Biochemist: The target is the putative monooxygenase YcnE from Alphaproteobacteria, with this sequence: MIGICAQFTIQDGKAAEFEAMLTEFVTTVKAKEPGATVYQLCKNAKAENEYFMLELYADQAALDAHGKTDHMAALVAKIGQFLAGPPKLVQGPALF

The starting design is an 83-residue minibinder: SLSEEEMLKIIREEIVDILKEEMDKHNGNLNASIQAEIMEEIYEIVKKVVKEHGDGDVSEEEIHELWDLSLEELVEVEKELRQ

Folding the sequences together gives this model.
């Protein structure tokens, strides 16, 4: 399994629209990508406009497939209007 | 100063170079971590272009507008390179 934590900082006043867009996107991932065994958007409880996605992929093939989906391309094309800067990601193999 | 369209053209040429390099390096497999690195590199390029070619004082709004357009171009350039 491969784990990812993706952190997003959102422009002031755009958090509600971002949440709506990402809720729809997460629903799509859960419906179409069984290899994304965990895919959960979280809001930072102590910092406004900060979000993180917690992700687990069954294997490298599932992670590679996620990056090639049409819904991922559509997200990348739209997400720039919400981001205050580039996302920050860490990833690695699951240890157990 | 350059127009937004002219600045985007400069940025698009950089996107083509970045994507060709990363696709060669990773045998066409651009996972989420590599995509985030590409987005960060594009963001730095957007800031540089606005500073060098924009209307004097650099505004966050100019950067974010051009950043949004640049991510649209990233998606389109990747489609073109994979055909």
């Amino acid at each position: 399994m491969i784990g990812i934590c993706a952190q997003f900082t959102i422009q002031d006043g755009k958090a509600a629209e971002f949440e709506a867009m990402l809720t729809e996107f997460v629903t799509t991932v859960k419906a179409k990508e069984p290899g994304a065994t965990v895919y959960q958007l979280c809001k930072n409880a102590k910092a406004e406009n900060e979000y993180f996605m917690l992700e687990l992929y069954a294997d490298q093939a599932a992670l590679d497939a996620h990056g090639k989906t049409d819904h991922m391309a559509a997200l990348v094309a739209k997400i720039g209007q919400f981001l205050a800067g580039p996302p920050k990601l860490v990833q690695g193999p699951a240890l157990f | 100063s350059l127009s937004e369209e002219e600045m985007l053209k400069i940025i698009r040429e950089e996107i083509v170079d970045i994507l060709k390099e990363e696709m060669d390096k990773h045998n066409g497999n651009l996972n989420a971590s590599i995509q985030a690195e590409i987005m960060e590199e594009i963001y730095e390029i957007v800031k540089k272009v606005v500073k060098e070619h924009g209307d004097g004082d650099v505004s966050e709004e100019e950067i974010h507008e051009l950043w949004d357009l640049s991510l649209e171009e990233l998606v389109e350039v990747e489609k073109e390179l994979r055909q």

How does it sit on the target?

Structural biologist: The structures and every shift in binding are computed predictions, with no measurement to confirm them. The binder's second helix lies along target residues A84 to Q91, a loop running into a strand. Its third helix follows the target from A73 into that same loop. From a loop of the binder, N29 and N31 reach the target helix bearing L63 and K68.

Biochemist: What happens with W67L, in the third helix?

Structural biologist: The tryptophan rests against target P86. With leucine, predicted affinity is lower, so the starting design remains the parent sequence. The leucine cannot be placed reliably, which leaves the cause unclear, though the site may prefer an aromatic ring.

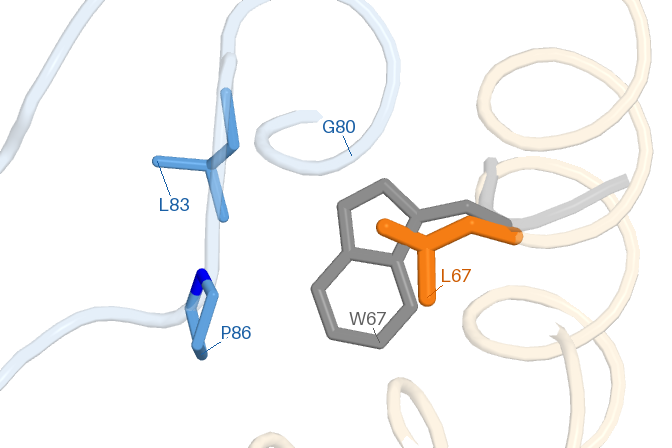
W67L with target G80, L83 and P86, showing the old side chain in gray, the new one in orange and target residues in blue. Dashes in these pictures mark polar contacts in a single prediction; some don't hold up in repeat predictions, and the text doesn't count them.

Biochemist: And H64F, a turn away?

Structural biologist: The histidine touches target Q11 and A84 and hydrogen-bonds to the A84 backbone. Predicted affinity is essentially unchanged, and the swap is not kept. Phenylalanine meets both residues without that bond, suggesting that a ring is enough here.

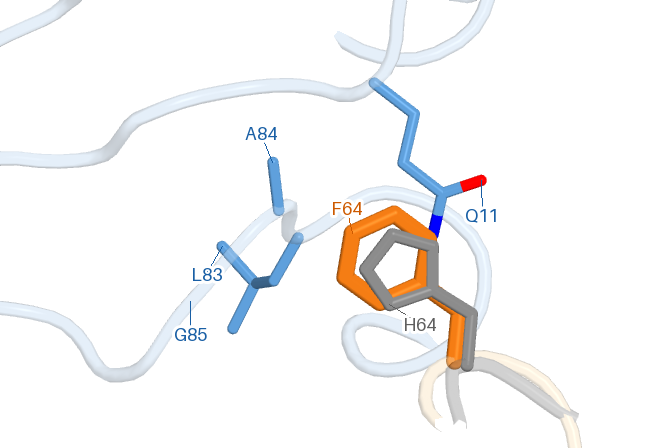
H64F beside target Q11, L83, A84 and G85.

Biochemist: What does W67Y do?

Structural biologist: It again replaces the tryptophan lying on target P86. The modelled interface improves greatly, and this variant becomes the parent sequence. Tyrosine contacts target L83 as well as P86, perhaps because a smaller aromatic ring fits this loop better. Elsewhere, binder N29 trades its hydrogen bond with target K68 for one with D64, which binder N31 now also touches, so the benefit may not all be local.

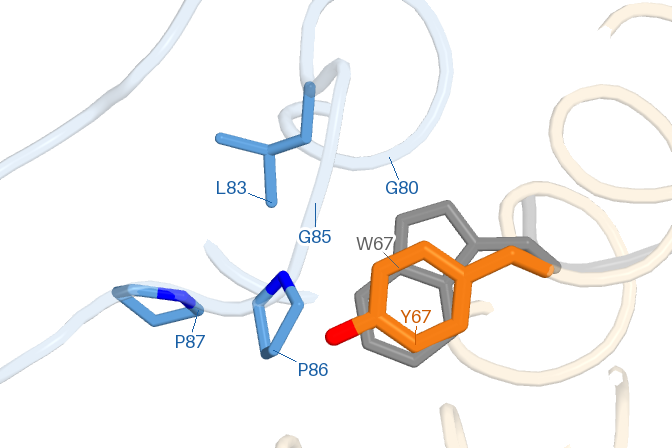
W67Y among target G80, L83, G85, P86 and P87.

Biochemist: How about A32G, D68S and E72G together?

Structural biologist: Binder A32 grazes target L63, H66, G67 and L89, and binder E72 grazes A77. Binder D68 lies against target G80 and Q81, bonding to the Q81 backbone. This variant has lower predicted affinity and is set aside. Serine keeps the bond but loses the packing against Q81, while the binder's hydrogen bonds to target D64 and G67 give way to other polar contacts. Two glycines could also loosen the helices, but no single swap can be blamed.

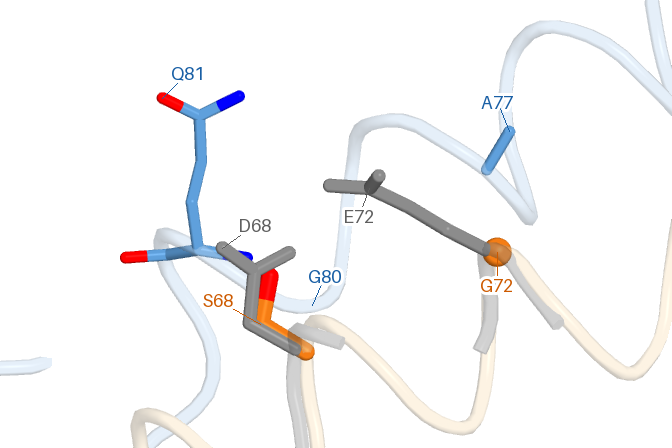
D68S and E72G opposite target A77, G80 and Q81.

Biochemist: What about Y43W, in the second helix?

Structural biologist: The tyrosine covers target G85 and P86. The modelled interface is about as good as before, so the parent sequence stays. Tryptophan extends the packing to target A84, but the binder loop loses its hydrogen bonds to target D64, and the effects may cancel.

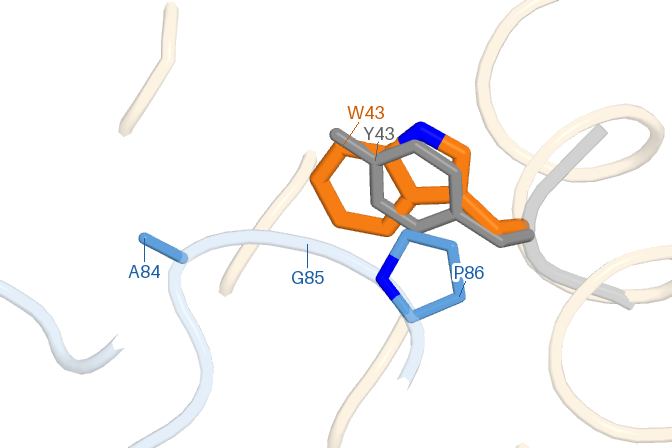
Y43W over target A84, G85 and P86.

Biochemist: And A36V, in the same helix?

Structural biologist: The alanine sits against target L89. Predicted affinity holds about level, and alanine is retained. Valine additionally reaches target P87 and K88, so there seems to be room, with little reward for filling it.

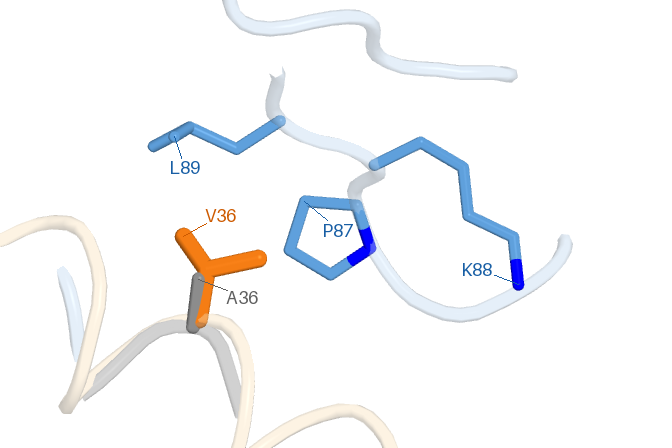
A36V alongside target P87, K88 and L89.

Biochemist: What comes of combining Q35N, D68N and E72L?

Structural biologist: Binder Q35 and D68 bond to the target backbone at G67 and Q81, respectively, and binder E72 skims A77. The modelled interface deteriorates sharply, so none is kept. The new N68 preserves the aspartate's contacts and L72 leans on target A77, but N35 has no lasting partner. Binder N29 also leaves target D64, and binder Y67 leaves L83. Shorter reach at position 35 may contribute, although the effects cannot be separated.

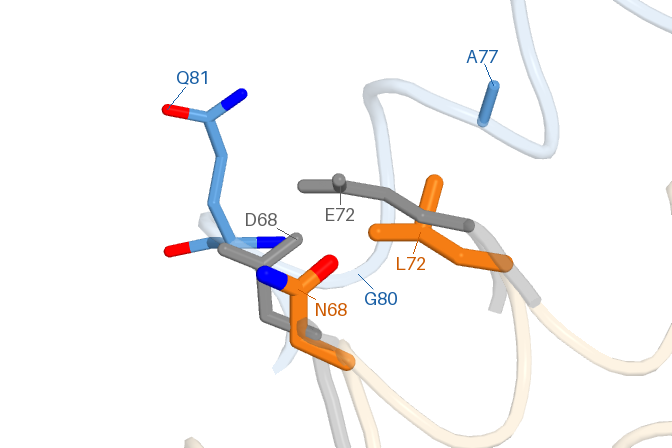
D68N and E72L with target A77, G80 and Q81.

Biochemist: How does S33V fare?

Structural biologist: The serine, early in the second helix, hydrogen-bonds to target Q91. Predicted affinity is higher with valine, which joins the parent sequence. It nestles against Q91, and binder Y43 gains a bond to the target's A84 backbone. Compact nonpolar packing probably suits this strand better than a hydroxyl that must shed water to bind.

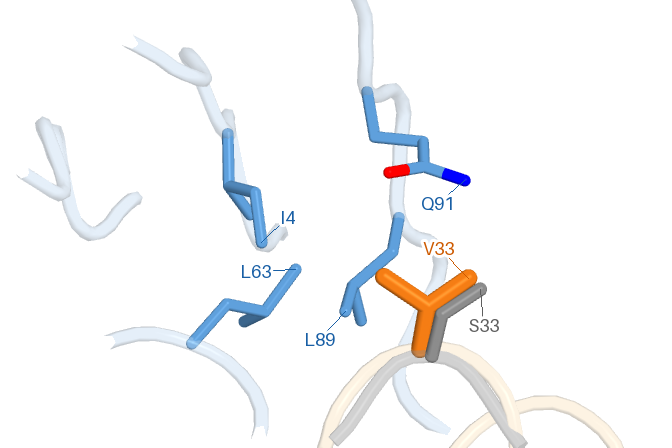
S33V near target I4, L63, L89 and Q91.

Biochemist: What about Q35I?

Structural biologist: That removes the glutamine bonded to the backbone of target G67. There is little change in predicted affinity, and glutamine stays. Isoleucine contacts target G67 and M72, so nonpolar packing may make up for the missing bond.

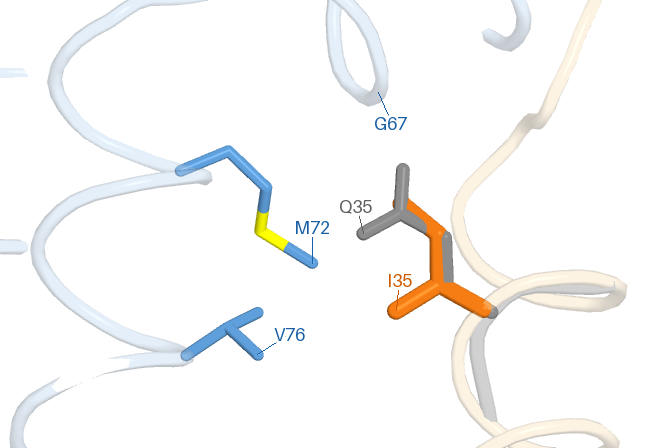
Q35I facing target G67, M72 and V76.

Biochemist: And V33M?

Structural biologist: The valine rests on target Q91. With methionine the modelled interface deteriorates, so valine remains. The longer chain touches target L89, V90 and Q91, yet binder N29 and N31 lose contacts with target D64. Its bulk may nudge the neighbouring binder loop out of place.

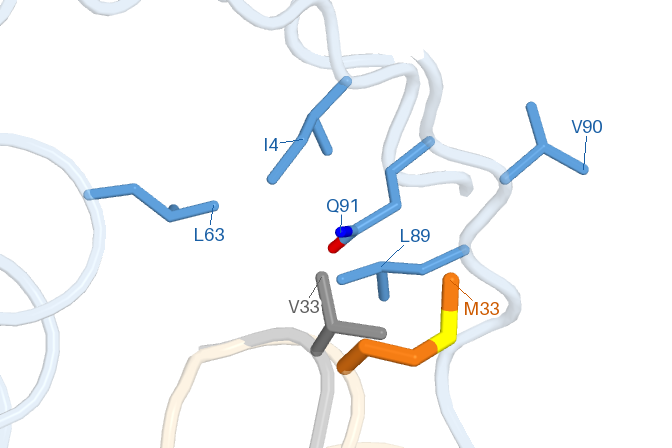
V33M with target I4, L63, L89, V90 and Q91.

Biochemist: What happens with A32S, Y43W and E72K?

Structural biologist: Binder A32 lightly touches the target around H66, and binder E72 brushes A77. Binder Y43 covers target G85 and P86 and bonds to the A84 backbone. Predicted affinity is higher, and all three swaps enter the parent sequence. The serine still makes only glancing contacts, the tryptophan spans target A84 to P86, and the lysine lies against target A77 and bonds to its backbone. That bond is a plausible contributor, since Y43W alone makes little difference in an earlier parent sequence, but no variant isolates it.

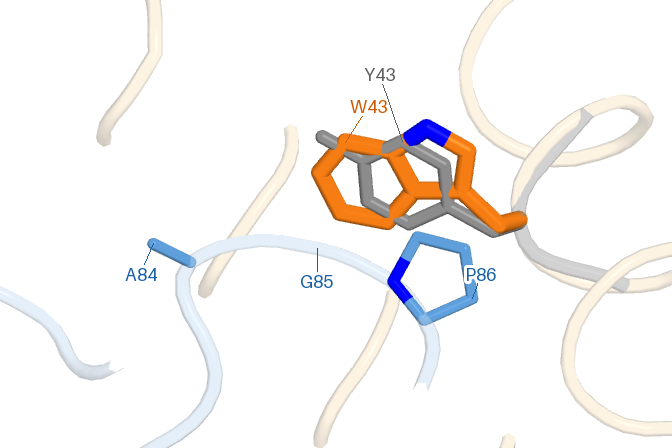
Y43W against target A84, G85 and P86.

Biochemist: What does S32D do from there?

Structural biologist: The serine sits loosely among target I4, L63, H66, G67, M72 and L89. Aspartate gives lower predicted affinity and is not adopted. It contacts target L63 and bonds to H66, but brings its negative charge close to target E55, while binder Q35 loses its bond to G67. Repulsion and the cost of burying a charge probably outweigh the new contacts.

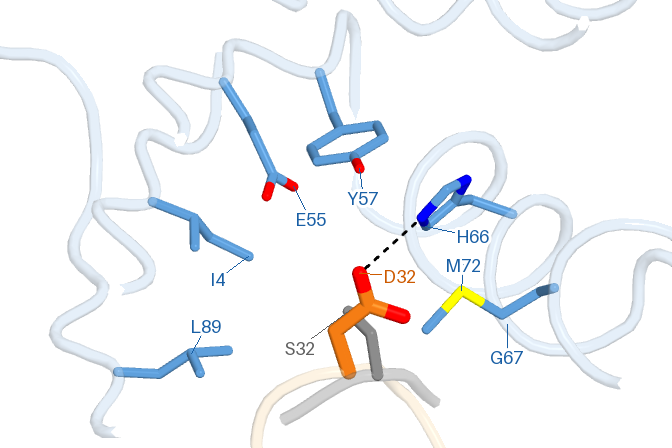
S32D among target I4, E55, Y57, H66, G67, M72 and L89.

Biochemist: How about V33T, L71F and L74V?

Structural biologist: Binder V33 meets target Q91. In the third helix, binder L71 skims target V76, I79, G80 and L83, and binder L74 just reaches V76. Predicted affinity is much lower, leaving the parent sequence as it is. Threonine bonds to Q91, phenylalanine presses on the residues L71 only skims, and the new valine makes no consistent contact. Renewed polarity at position 33 or crowding at 71 could be responsible.

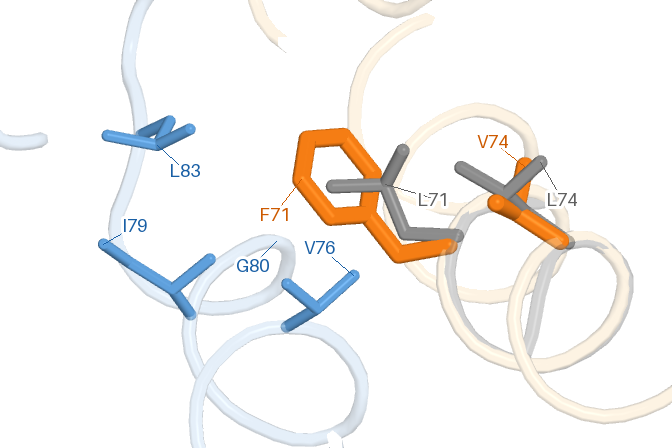
L71F and L74V beside target V76, I79, G80 and L83.

Biochemist: And V33K, D68S and L71I?

Structural biologist: The valine touches target Q91, the aspartate holds G80 and Q81, and the leucine lies lightly by V76 and G80. The modelled interface deteriorates markedly, and the variant is dropped. Lysine reaches target L89 and Q91, serine keeps the Q81 bond, and isoleucine settles against V76 and G80. The binder loop loses its bonds to target D64, possibly disturbed by a long side chain at position 33, though the other swaps may matter too.

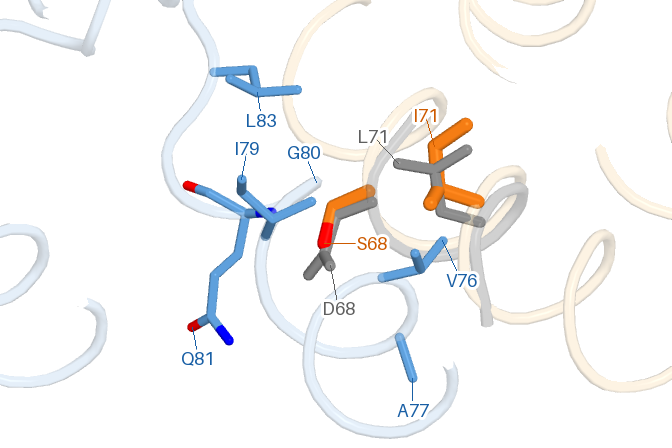
D68S and L71I with target V76, A77, I79, G80, Q81 and L83.

Biochemist: What about N31A, in that loop?

Structural biologist: The asparagine both touches and hydrogen-bonds to target D64. Without it, predicted affinity is far lower, so it stays. Alanine hardly reaches D64, and binder N29 loses its packing there too. Since the variant with Y43W alone loses the D64 bonds at little cost, the asparagine may also help shape the loop.

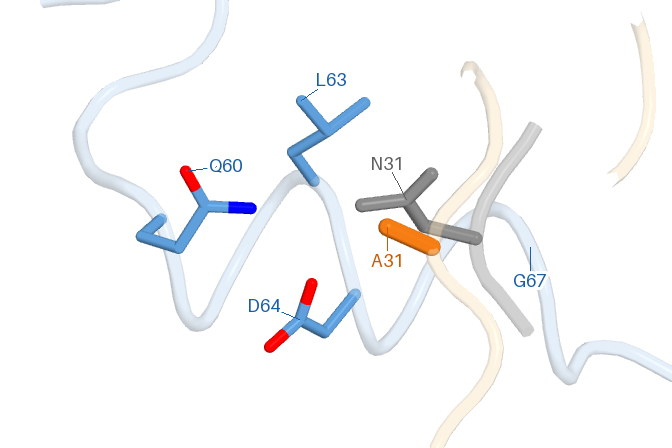
N31A near target Q60, L63, D64 and G67.

Biochemist: How does H64W compare?

Structural biologist: The histidine still contacts target Q11 and A84, with a bond to the A84 backbone. The modelled interface is comparable, and the swap is not carried forward. Tryptophan reproduces all those contacts, consistent with a site that accepts various rings.

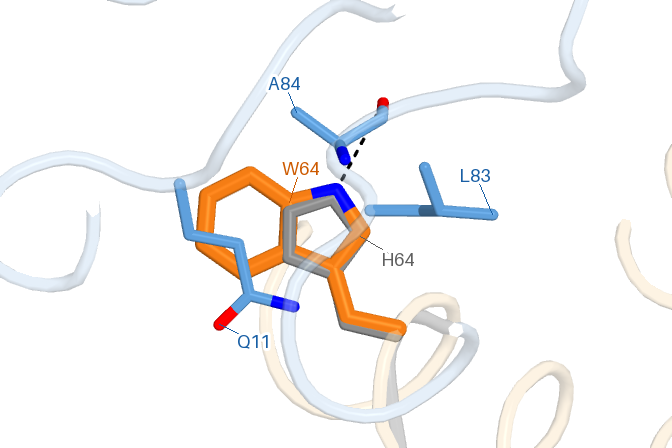
H64W next to target Q11, L83 and A84.

Biochemist: And L71Y?

Structural biologist: The leucine makes only light contact with target V76, I79, G80 and L83. Tyrosine brings much lower predicted affinity, so leucine is retained. The ring lies on target G80, and binder Y67 loses its hold on L83. A bulky ring may crowd the two facing helices, which would also fit the variant containing L71F.

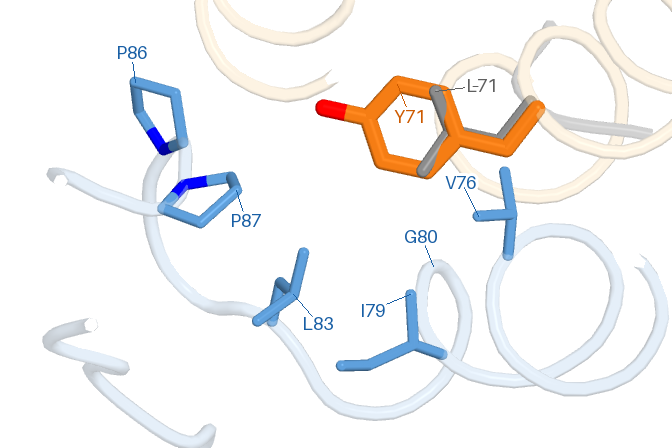
L71Y among target V76, I79, G80, L83, P86 and P87.

Biochemist: What comes of W43Y, K48E and D68N?

Structural biologist: Binder W43 spans target A84 to P86, binder K48 has no regular partner, and binder D68 holds target G80 and Q81. Predicted affinity is much the same, and the parent sequence stands. Tyrosine covers G85 and P86 and bonds to the A84 backbone, glutamate finds no partner either, and asparagine matches the aspartate's contacts. This suggests that position 68 does not need a charge.

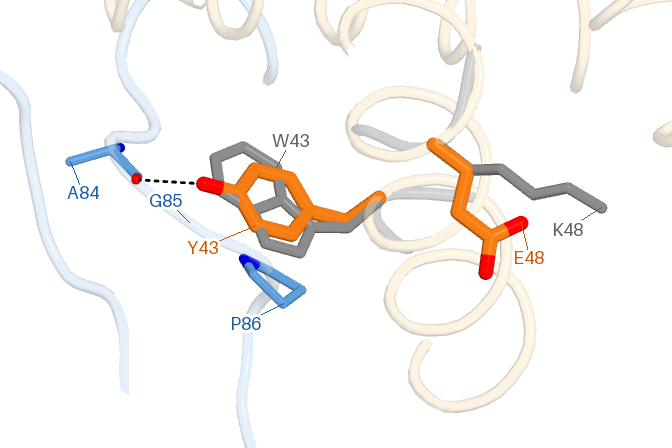
W43Y and K48E with target A84, G85 and P86.

Biochemist: Which design ranks best overall?

Structural biologist: The one carrying A32S, S33V, Y43W, W67Y and E72K. Its interface is modelled with confidence, and its predicted affinity is far higher than the starting design's. Its sequence is: SLSEEEMLKIIREEIVDILKEEMDKHNGNLNSVIQAEIMEEIWEIVKKVVKEHGDGDVSEEEIHELYDLSLKELVEVEKELRQ

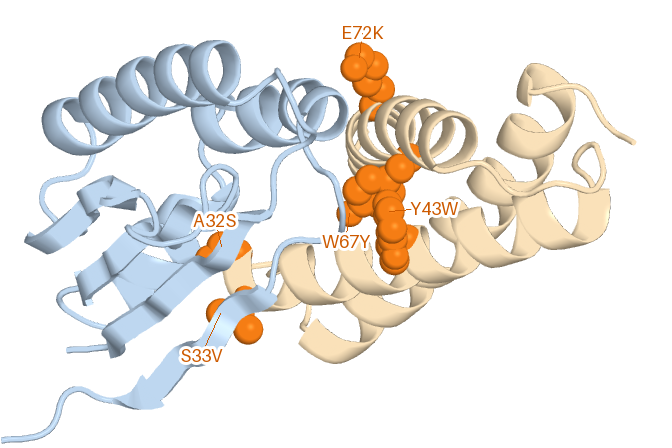
The whole final complex, with the target in pale blue, the binder in pale orange and side chains that differ from the start as orange spheres.

Biochemist: So what does this target want from a binder?

Structural biologist: The predictions favor aromatic rings along the target's L83 to P86 loop, above all tyrosine at binder position 67. Position 43 accepts tyrosine or tryptophan, and position 64 histidine, phenylalanine or tryptophan. They also favor asparagine at binder position 31, facing target D64, and a compact valine at 33, against target Q91.

Binder Q35, D68 and K72 bond to the target backbone, though isoleucine serves at 35, asparagine appears acceptable at 68, and lysine's own contribution is uncertain. Binder A36, M39 and V75 add nonpolar packing.

The predictions argue against a negative charge at binder position 32, near target E55, a long side chain at 33, a bulky ring at 71, and trimming 31 to alanine. Extra contact offers little predicted benefit when it comes at the expense of neighbouring interactions.